The target is CutA1, a divalent ion tolerance protein from Pterygota, the winged insects. Its binding site combines helical surface, a short stretch of strand and adjoining loops, and the binder is a two-helix minibinder of 88 residues. All structures and binding effects described here come from computation, not measurement.

Target sequence: MGDKIPTPYESGSNSVVFVTTPTKDAARKLARCITEHKLAACVNIIPQIESIYVWEGKVNEDSEYLMMIKTRTERIDELSKYVSENHPYSVAEVISLPIENGNLPYLNWIRETVPEKPVPK

Starting binder: GELERLLRILKQLLEKFEEAIRAFIKAKKAFKEAKKNVKNDGSDDNRDDLRDAAEEFEYSGERLKMNQEFVVIILREIKDEIERLLNQ

Co-folded model of the target and the binder:
């Protein structure tokens, strides 16, 4: 009998996390660091986004970069802390959406690439 | 404009750099204390604490370096924007 039955995907156990950066080099540096620290399986960098928002009563328009990060949902708090401490902005945008479903091989690859949350000693 | 945006980012970065320096100093002090504790009592608990302190010290150094690199990146962006404005 086959020794391996693919583990079913539990909806929301992986997530997409979005982070904006002011420059391409900042996005690339942060993306490399979070993948090297195994806080993310994959980071897509979307160039040339426009951010339009109100701040201190004024409409602001910025050119920025969007990082689309795939990782385990349980690692998001650790990822968010890492990004906040290592981001050019004082208040970094770190928001996430749970992945409801997808093709199982890719979803399992995320799980195999990003370790489970460390157990406190 | 763009230059003003970059200067606001730089200001935030310098504040984050100061935070990274303070975190580095704290982690270095904790690492030295953990080393002293193991020297006085080589228990498993003290050795685990030393490992944790060493990891935090290493992370704090990486954080400091990364924040330095962001300062360089933003300064380069500012330089390029100044050159663009001077060539209008």
């Amino acid at each position: 009998m086959g020794d391996k039955i693919p583990t079913p995907y539990e909806s929301g156990s992986n997530s997409v996390v979005f982070v904006t950066t002011p420059t391409k080099d900042a996005a690339r540096k942060l993306a490399r660091c979070i993948t090297e620290h195994k806080l993310a399986a994959c980071v897509n960098i979307i160039p040339q986004i426009e951010s339009i928002y109100v701040w201190e009563g004024k409409v602001n328009e910025d050119s920025e970069y969007l990082m689309m990060i795939k990782t385990r949902t349980e690692r998001i708090d650790e990822l968010s802390k890492y990004v906040s401490e290592n981001h050019p902005y004082s208040v970094a945008e770190v928001i996430s959406l749970p992945i409801e479903n997808g093709n199982l091989p890719y979803l399992n690859w995320i799980r195999e690439t990003v370790p489970e949350k460390p157990v406190p000693k | 404009g763009e230059l003003e945006r970059l200067l606001r980012i730089l200001k935030q970065l310098l504040e984050k750099f100061e935070e990274a320096i303070r975190a580095f100093i704290k982690a270095k002090k904790a690492f030295k204390e953990a080393k002293k504790n193991v020297k006085n009592d080589g228990s498993d608990d003290n050795r685990d604490d030393l490992r944790d302190a060493a990891e935090e010290f290493e992370y704090s150094g990486e954080r400091l370096k990364m924040n330095q690199e962001f300062v360089v990146i933003i300064l380069r962006e500012i330089k390029d924007e100044i050159e663009r404005l001077l060539n209008q």

At the start, binder helix 1 lies along the target loop from Pro88 to Ser90, while helix 2 crosses the target helices bearing Lys29 and Glu85. Every swap is in the binder, and each trial builds on the best design so far.

In trial 1, the p.Asp48Asn + p.Ile74Glu + p.Glu77Leu variant is predicted to lose affinity. Asp48 only grazes target Lys121, while Ile74 brushes target Thr23 and Glu77 rests against it. The variant has no reliable placement, and these modest contacts do not explain why.

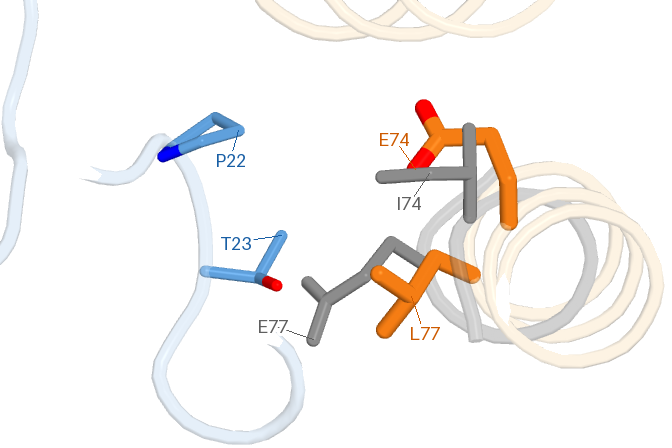
Swaps p.Glu77Leu and p.Ile74Glu near target Pro22 and Thr23, with old side chains gray, new ones orange and target residues blue. Dashes in these pictures mark polar contacts in a single prediction; the text counts only contacts that most of the models share.

If p.Arg8Glu + p.Leu13Glu + p.Ile73Arg is made (trial 2), predicted binding is poorer. Arg8 has no lasting contact, but Leu13 lies against target Pro88 and Ile73 against target Asp25. Charging both nonpolar contacts may be why no dependable complex emerges.

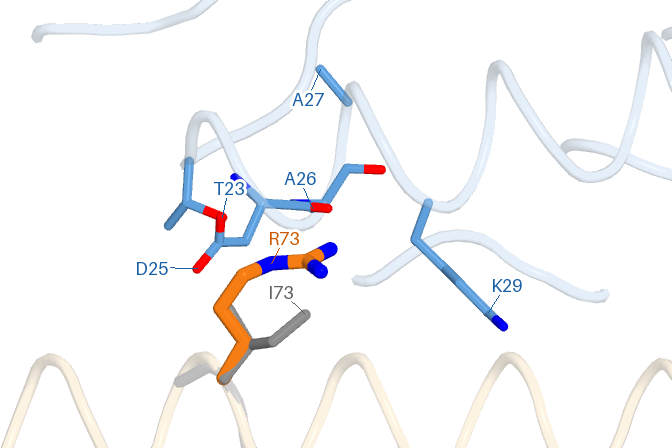
Swap p.Ile73Arg, overlaid on the earlier pose, near target Asp25, Ala26 and Lys29.

For p.Asp52Asn + p.Tyr59Phe + p.Phe70Ile (trial 3), the modelled interface binds worse, and its geometry is uncertain. Asp52 is outside the interface. Phenylalanine lacks the hydroxyl with which Tyr59 can hydrogen-bond to target Glu85 and Asn86. Isoleucine may poorly fill the space of Phe70, among target Ala26, Lys29, Asn86, His87 and Pro88.

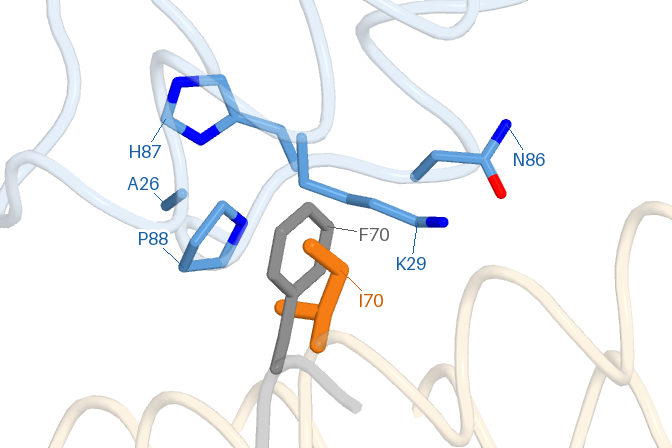
Swap p.Phe70Ile among target Ala26, Lys29, Asn86, His87 and Pro88.

Against the best design so far, p.Gln12His + p.Met66Asn + p.Phe70Ser (trial 4) loses on predicted affinity. Gln12 hydrogen-bonds to target Ser90, and Met66 covers target Lys29, Leu30, Cys33 and Asn86. Smaller polar residues at 66 and 70 probably strip away central packing, and no clear binding mode remains.

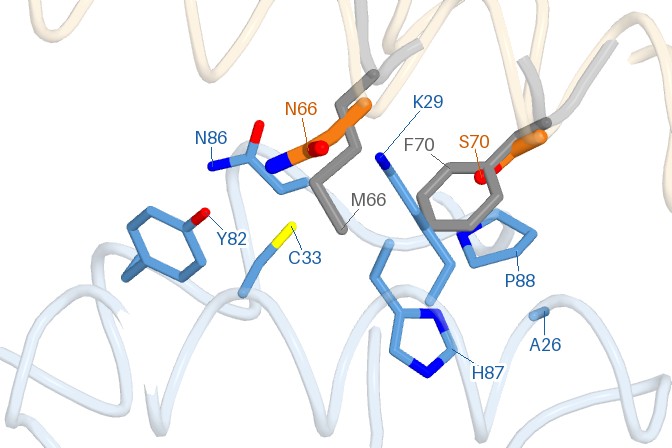
Swaps p.Phe70Ser and p.Met66Asn, overlaid on the earlier pose, near target Lys29, Cys33, Asn86 and Pro88.

In trial 5, p.Arg5Lys + p.Phe70Gln is expected to lower affinity. Lysine keeps the charge of Arg5, which leans on target Asp62, whereas glutamine trades an aromatic ring for a polar amide. The ring seems the greater loss, though neither swap is isolated and the variant cannot be placed reliably.

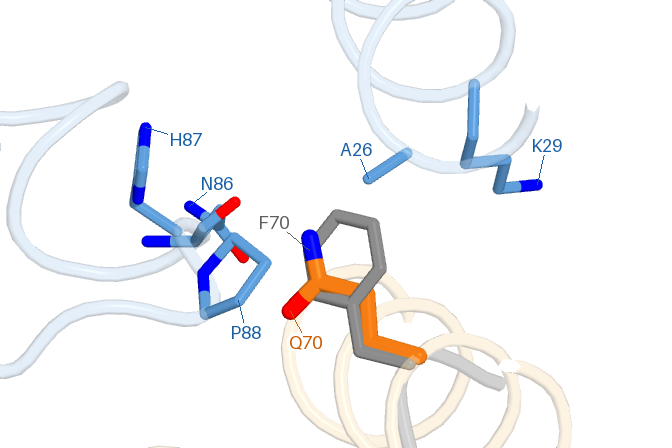
Swap p.Phe70Gln, overlaid on the earlier pose, near target Ala26, Lys29 and Pro88.

With p.Met66Val + p.Glu69Asp + p.Glu77Ala (trial 6), binding is predicted to be better. Val66 retains target Cys33 and Asn86 but gives up Lys29 and Leu30. Asp69 keeps the salt bridge to target Lys29 and now also presses against it, while Ala77 scarcely reaches target Thr23. Binder Asn67 gains a hydrogen bond to target Asn86, and binder Phe70 and Ile73 reach target Leu30 and Lys29, respectively. Shorter side chains may let helix 2 sit closer. All three swaps are carried forward.

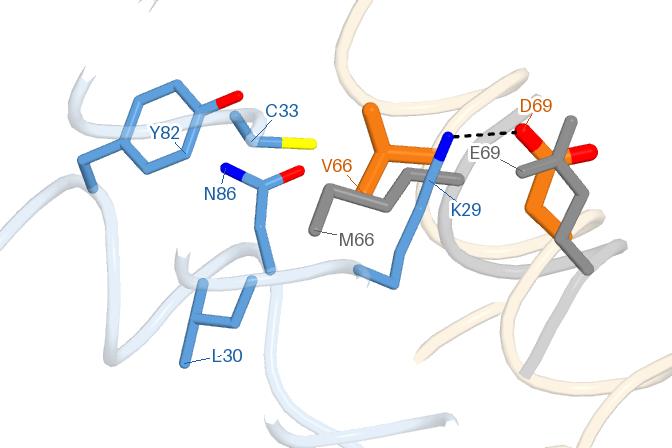
Swaps p.Met66Val and p.Glu69Asp near target Lys29, Leu30, Cys33 and Asn86.

For p.Arg5Leu + p.Asp69Asn + p.Phe70Leu (trial 7), the computed interface binds far worse. Leucine cannot make the hydrogen bonds of Arg5 to the backbone of target Pro22 and Ser63, neutral Asn69 cannot form a salt bridge with target Lys29, and Leu70 lacks the ring. Any of these could explain the lack of a settled complex.

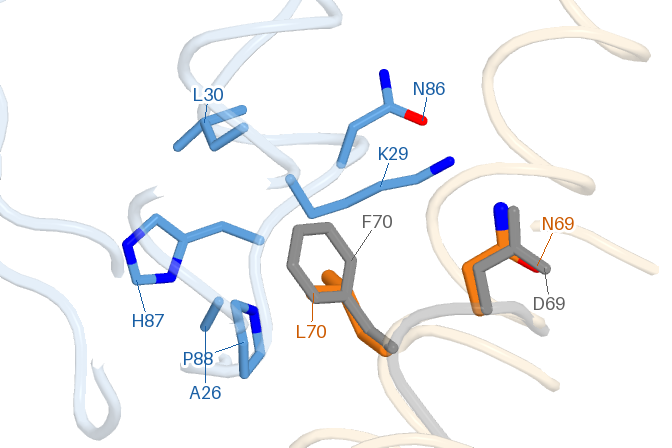
Swaps p.Phe70Leu and p.Asp69Asn, overlaid on the earlier pose, near target Lys29, Leu30 and Pro88.

Against the best design so far, p.Arg5Leu + p.Glu62Lys + p.Ile74Arg (trial 8) loses heavily on predicted affinity and has no trustworthy placement. Arg5 is again removed, and Ile74, at the rim by target Pro22 and Thr23, becomes charged. Binder Glu62 hydrogen-bonds to target His37, a partner that lysine may suit poorly.

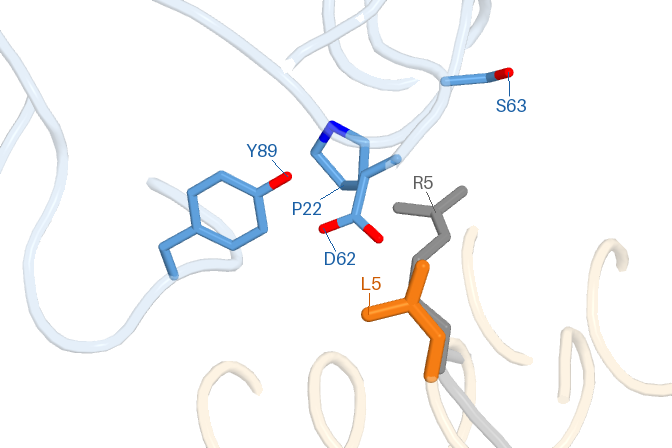
Swap p.Arg5Leu, overlaid on the earlier pose, near target Pro22, Asp62, Ser63 and Tyr89.

In trial 9, p.Lys16Glu + p.Glu62Ala + p.Asp69Glu is predicted to lose much affinity. Lys16 donates a hydrogen bond to the backbone of target Ser84, which glutamate cannot do, and Ala62 cannot bond to target His37. Glu69 previously paired with target Lys29, so the other swaps are likelier reasons that no firm pose is found.

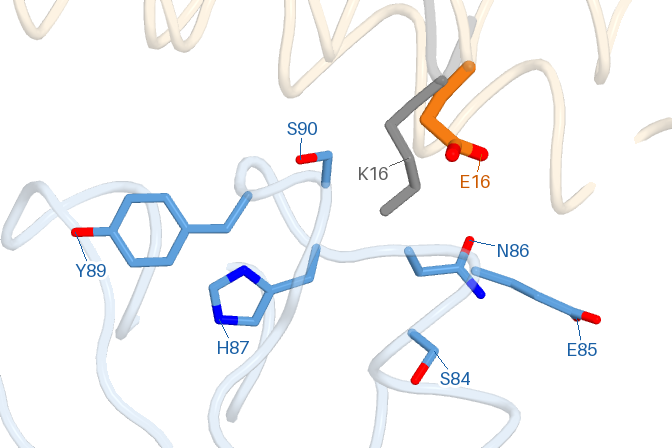
Swap p.Lys16Glu near target Ser84, His87, Tyr89 and Ser90.

If p.Leu6Met + p.Leu13Ala is made (trial 10), modelled binding is better. Position 6 remains marginal, brushing target Thr23 and now Pro22. Leu13 by this stage only skims target His87 and Pro88, whereas Ala13 nestles against Pro88 and forms a backbone-to-backbone hydrogen bond with it. The small side chain plausibly lets helix 1 approach the loop. Binder Arg5 loses its bond to target Pro22, and binder Arg51 nears the like-charged target Lys121. Both swaps are kept.

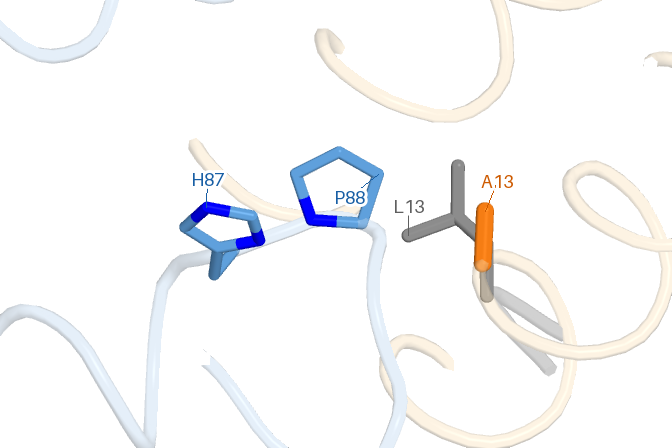
Swap p.Leu13Ala beside target His87 and Pro88.

For p.Glu2Arg + p.Glu19Asp + p.Ala77Glu (trial 11), the predicted interface binds better. Positions 2 and 19 make no lasting contact before or after. Glu77 restores packing with target Thr23, though close to the like-charged target Asp25. Binder Arg51 leaves target Lys121, and binder Phe70 loses target Leu30. These mixed changes do not clearly explain the gain. All three swaps are retained.

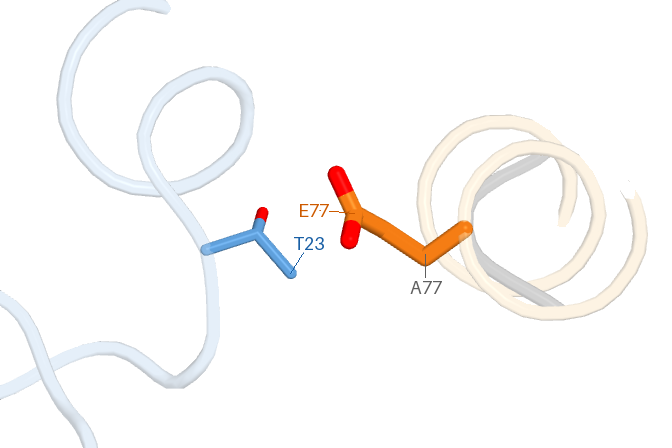
Swap p.Ala77Glu beside target Thr23.

Against the best design so far, p.Lys16Glu + p.Ile73Asp (trial 12) loses badly on computed affinity, with no credible pose. Lys16 now bonds to the backbone of target Ser84, His87 and Tyr89, where carbonyl oxygens would disfavor a carboxylate. Ile73 covers target Asp25, Ala26 and Lys29, so aspartate there probably sacrifices packing and repels Asp25.

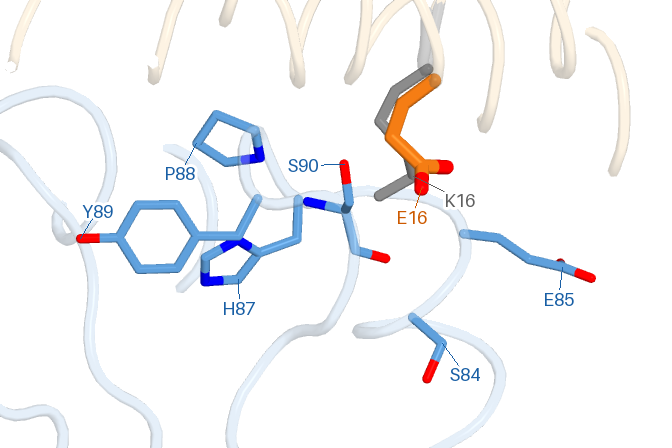
Swap p.Lys16Glu, overlaid on the earlier pose, near target Ser84, His87 and Tyr89.

In trial 13, p.Ile21Ala + p.Asp80Glu + p.Leu85Arg is expected to leave affinity about the same. None of these positions engages the target before or after, and the swaps are not kept.

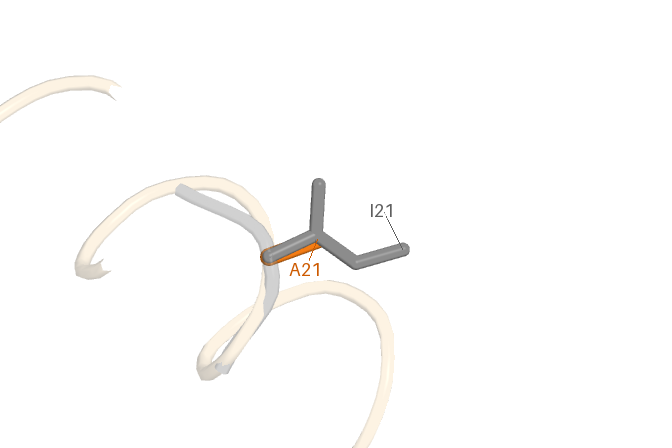
Swap p.Ile21Ala, with no target residue close enough to draw.

With p.Arg22Lys + p.Asp44Glu + p.Asp80Glu (trial 14), predicted binding is comparable. These swaps preserve charge and stay clear of the target, and the best design so far stands.

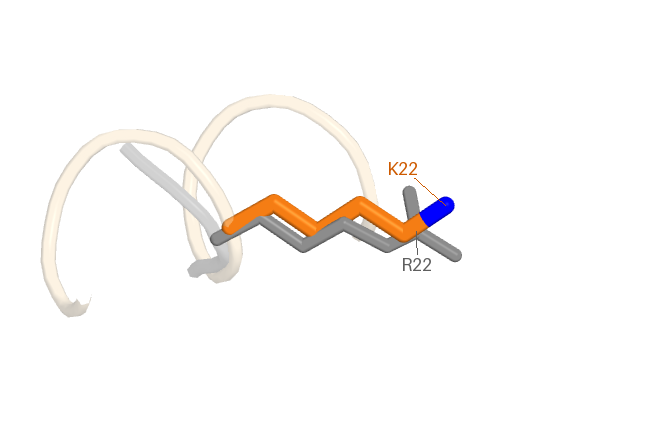
Swap p.Arg22Lys, with no target residue near enough to show.

For p.Ile9Leu + p.Glu77Phe (trial 15), the modelled interface binds far worse. Leu9 still meets target Pro22 and Tyr89, and Phe77 still meets target Thr23, without the charge near Asp25. However, binder Ala13 loses both its packing and its backbone bond with target Pro88. Either new shape may shift the binder enough to open that contact.

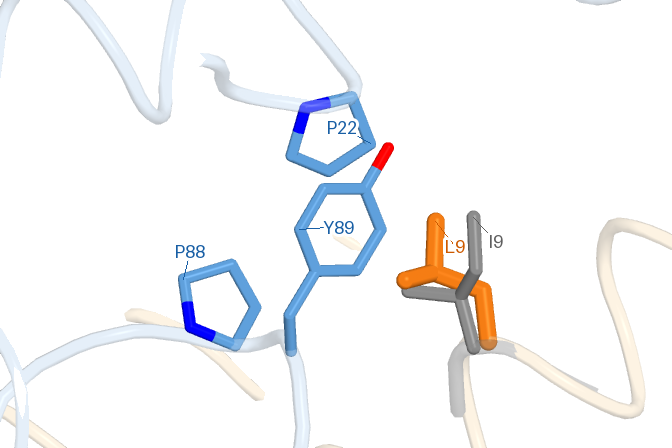
Swap p.Ile9Leu near target Pro22, Pro88 and Tyr89.

Against the best design so far, p.Lys16Asp + p.Arg63Lys + p.Phe70Met (trial 16) loses by a wide margin on predicted affinity, and its placement is unresolved. Asp16 cannot donate the bonds of Lys16 to the target backbone, and flexible methionine may not match the flat ring of Phe70. Replacing Arg63, which lies against target Glu85, with lysine is chemically milder.

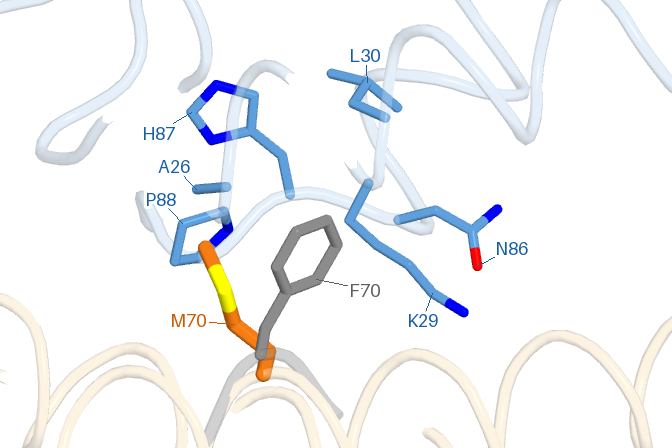
Swap p.Phe70Met, overlaid on the earlier pose, near target Ala26, Lys29, His87 and Pro88.

In trial 17, p.Ile21Ala + p.Asp52Glu is predicted to keep roughly the same affinity. Neither position holds a contact with the target in either form, and the swaps are set aside.

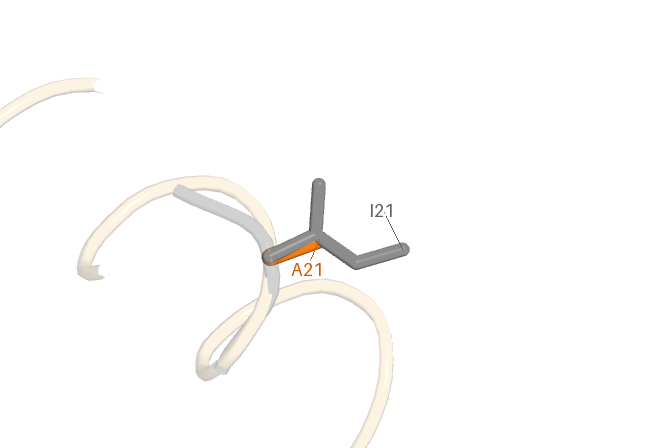
Swap p.Ile21Ala, with no target residue within drawing range.

If p.Arg5Asn + p.Arg63Gln is made (trial 18), computed binding is far poorer, with no well-defined complex. Arg5 now forms a salt bridge with target Asp62 and hydrogen-bonds to target Tyr89 and the Ser63 backbone. Short, neutral asparagine is unlikely to replace that network, and Gln63 removes a positive charge beside target Glu85.

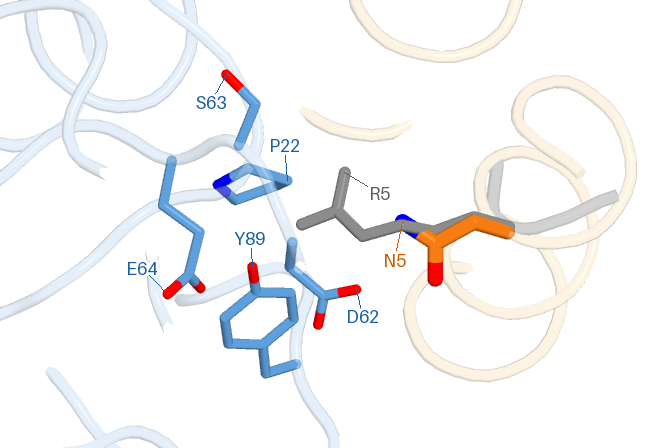
Swap p.Arg5Asn, overlaid on the earlier pose, near target Asp62, Ser63 and Tyr89.

The best design overall comes from trial 11 and is predicted to bind far better than the start, through a confidently modelled interface. It carries p.Glu2Arg + p.Leu6Met + p.Leu13Ala + p.Glu19Asp + p.Met66Val + p.Glu69Asp, with position 77 back to glutamate.

Final binder: GRLERMLRILKQALEKFEDAIRAFIKAKKAFKEAKKNVKNDGSDDNRDDLRDAAEEFEYSGERLKVNQDFVVIILREIKDEIERLLNQ

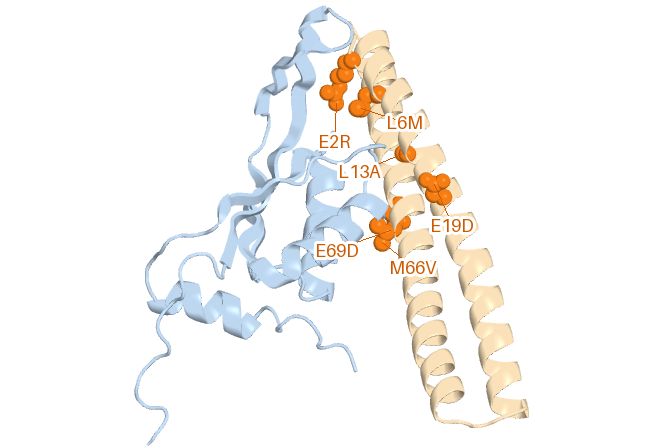
The final complex, with the target pale blue, the binder pale orange and side chains that differ from the start as orange spheres.

Because swaps came in groups, preferences at single positions are inferences. On binder helix 1, the predictions favor arginine at 5 for target Asp62, isoleucine at 9 against target Pro22 and Tyr89, glutamine at 12 for target Ser90, a small residue at 13 beside target Pro88, and lysine at 16 for the backbone around that loop.

On helix 2, they favor phenylalanine at 70, flanked by compact, nonpolar Val66 and Ile73, with a short acid at 69 for target Lys29. Binder Tyr59, Glu62, Arg63 and Asn67 supply polar partners for target His37, Tyr82, Glu85 and Asn86. They disfavor replacing Phe70 or Arg5, placing an acid at 16, charging position 73, and any change that pulls Ala13 away from target Pro88.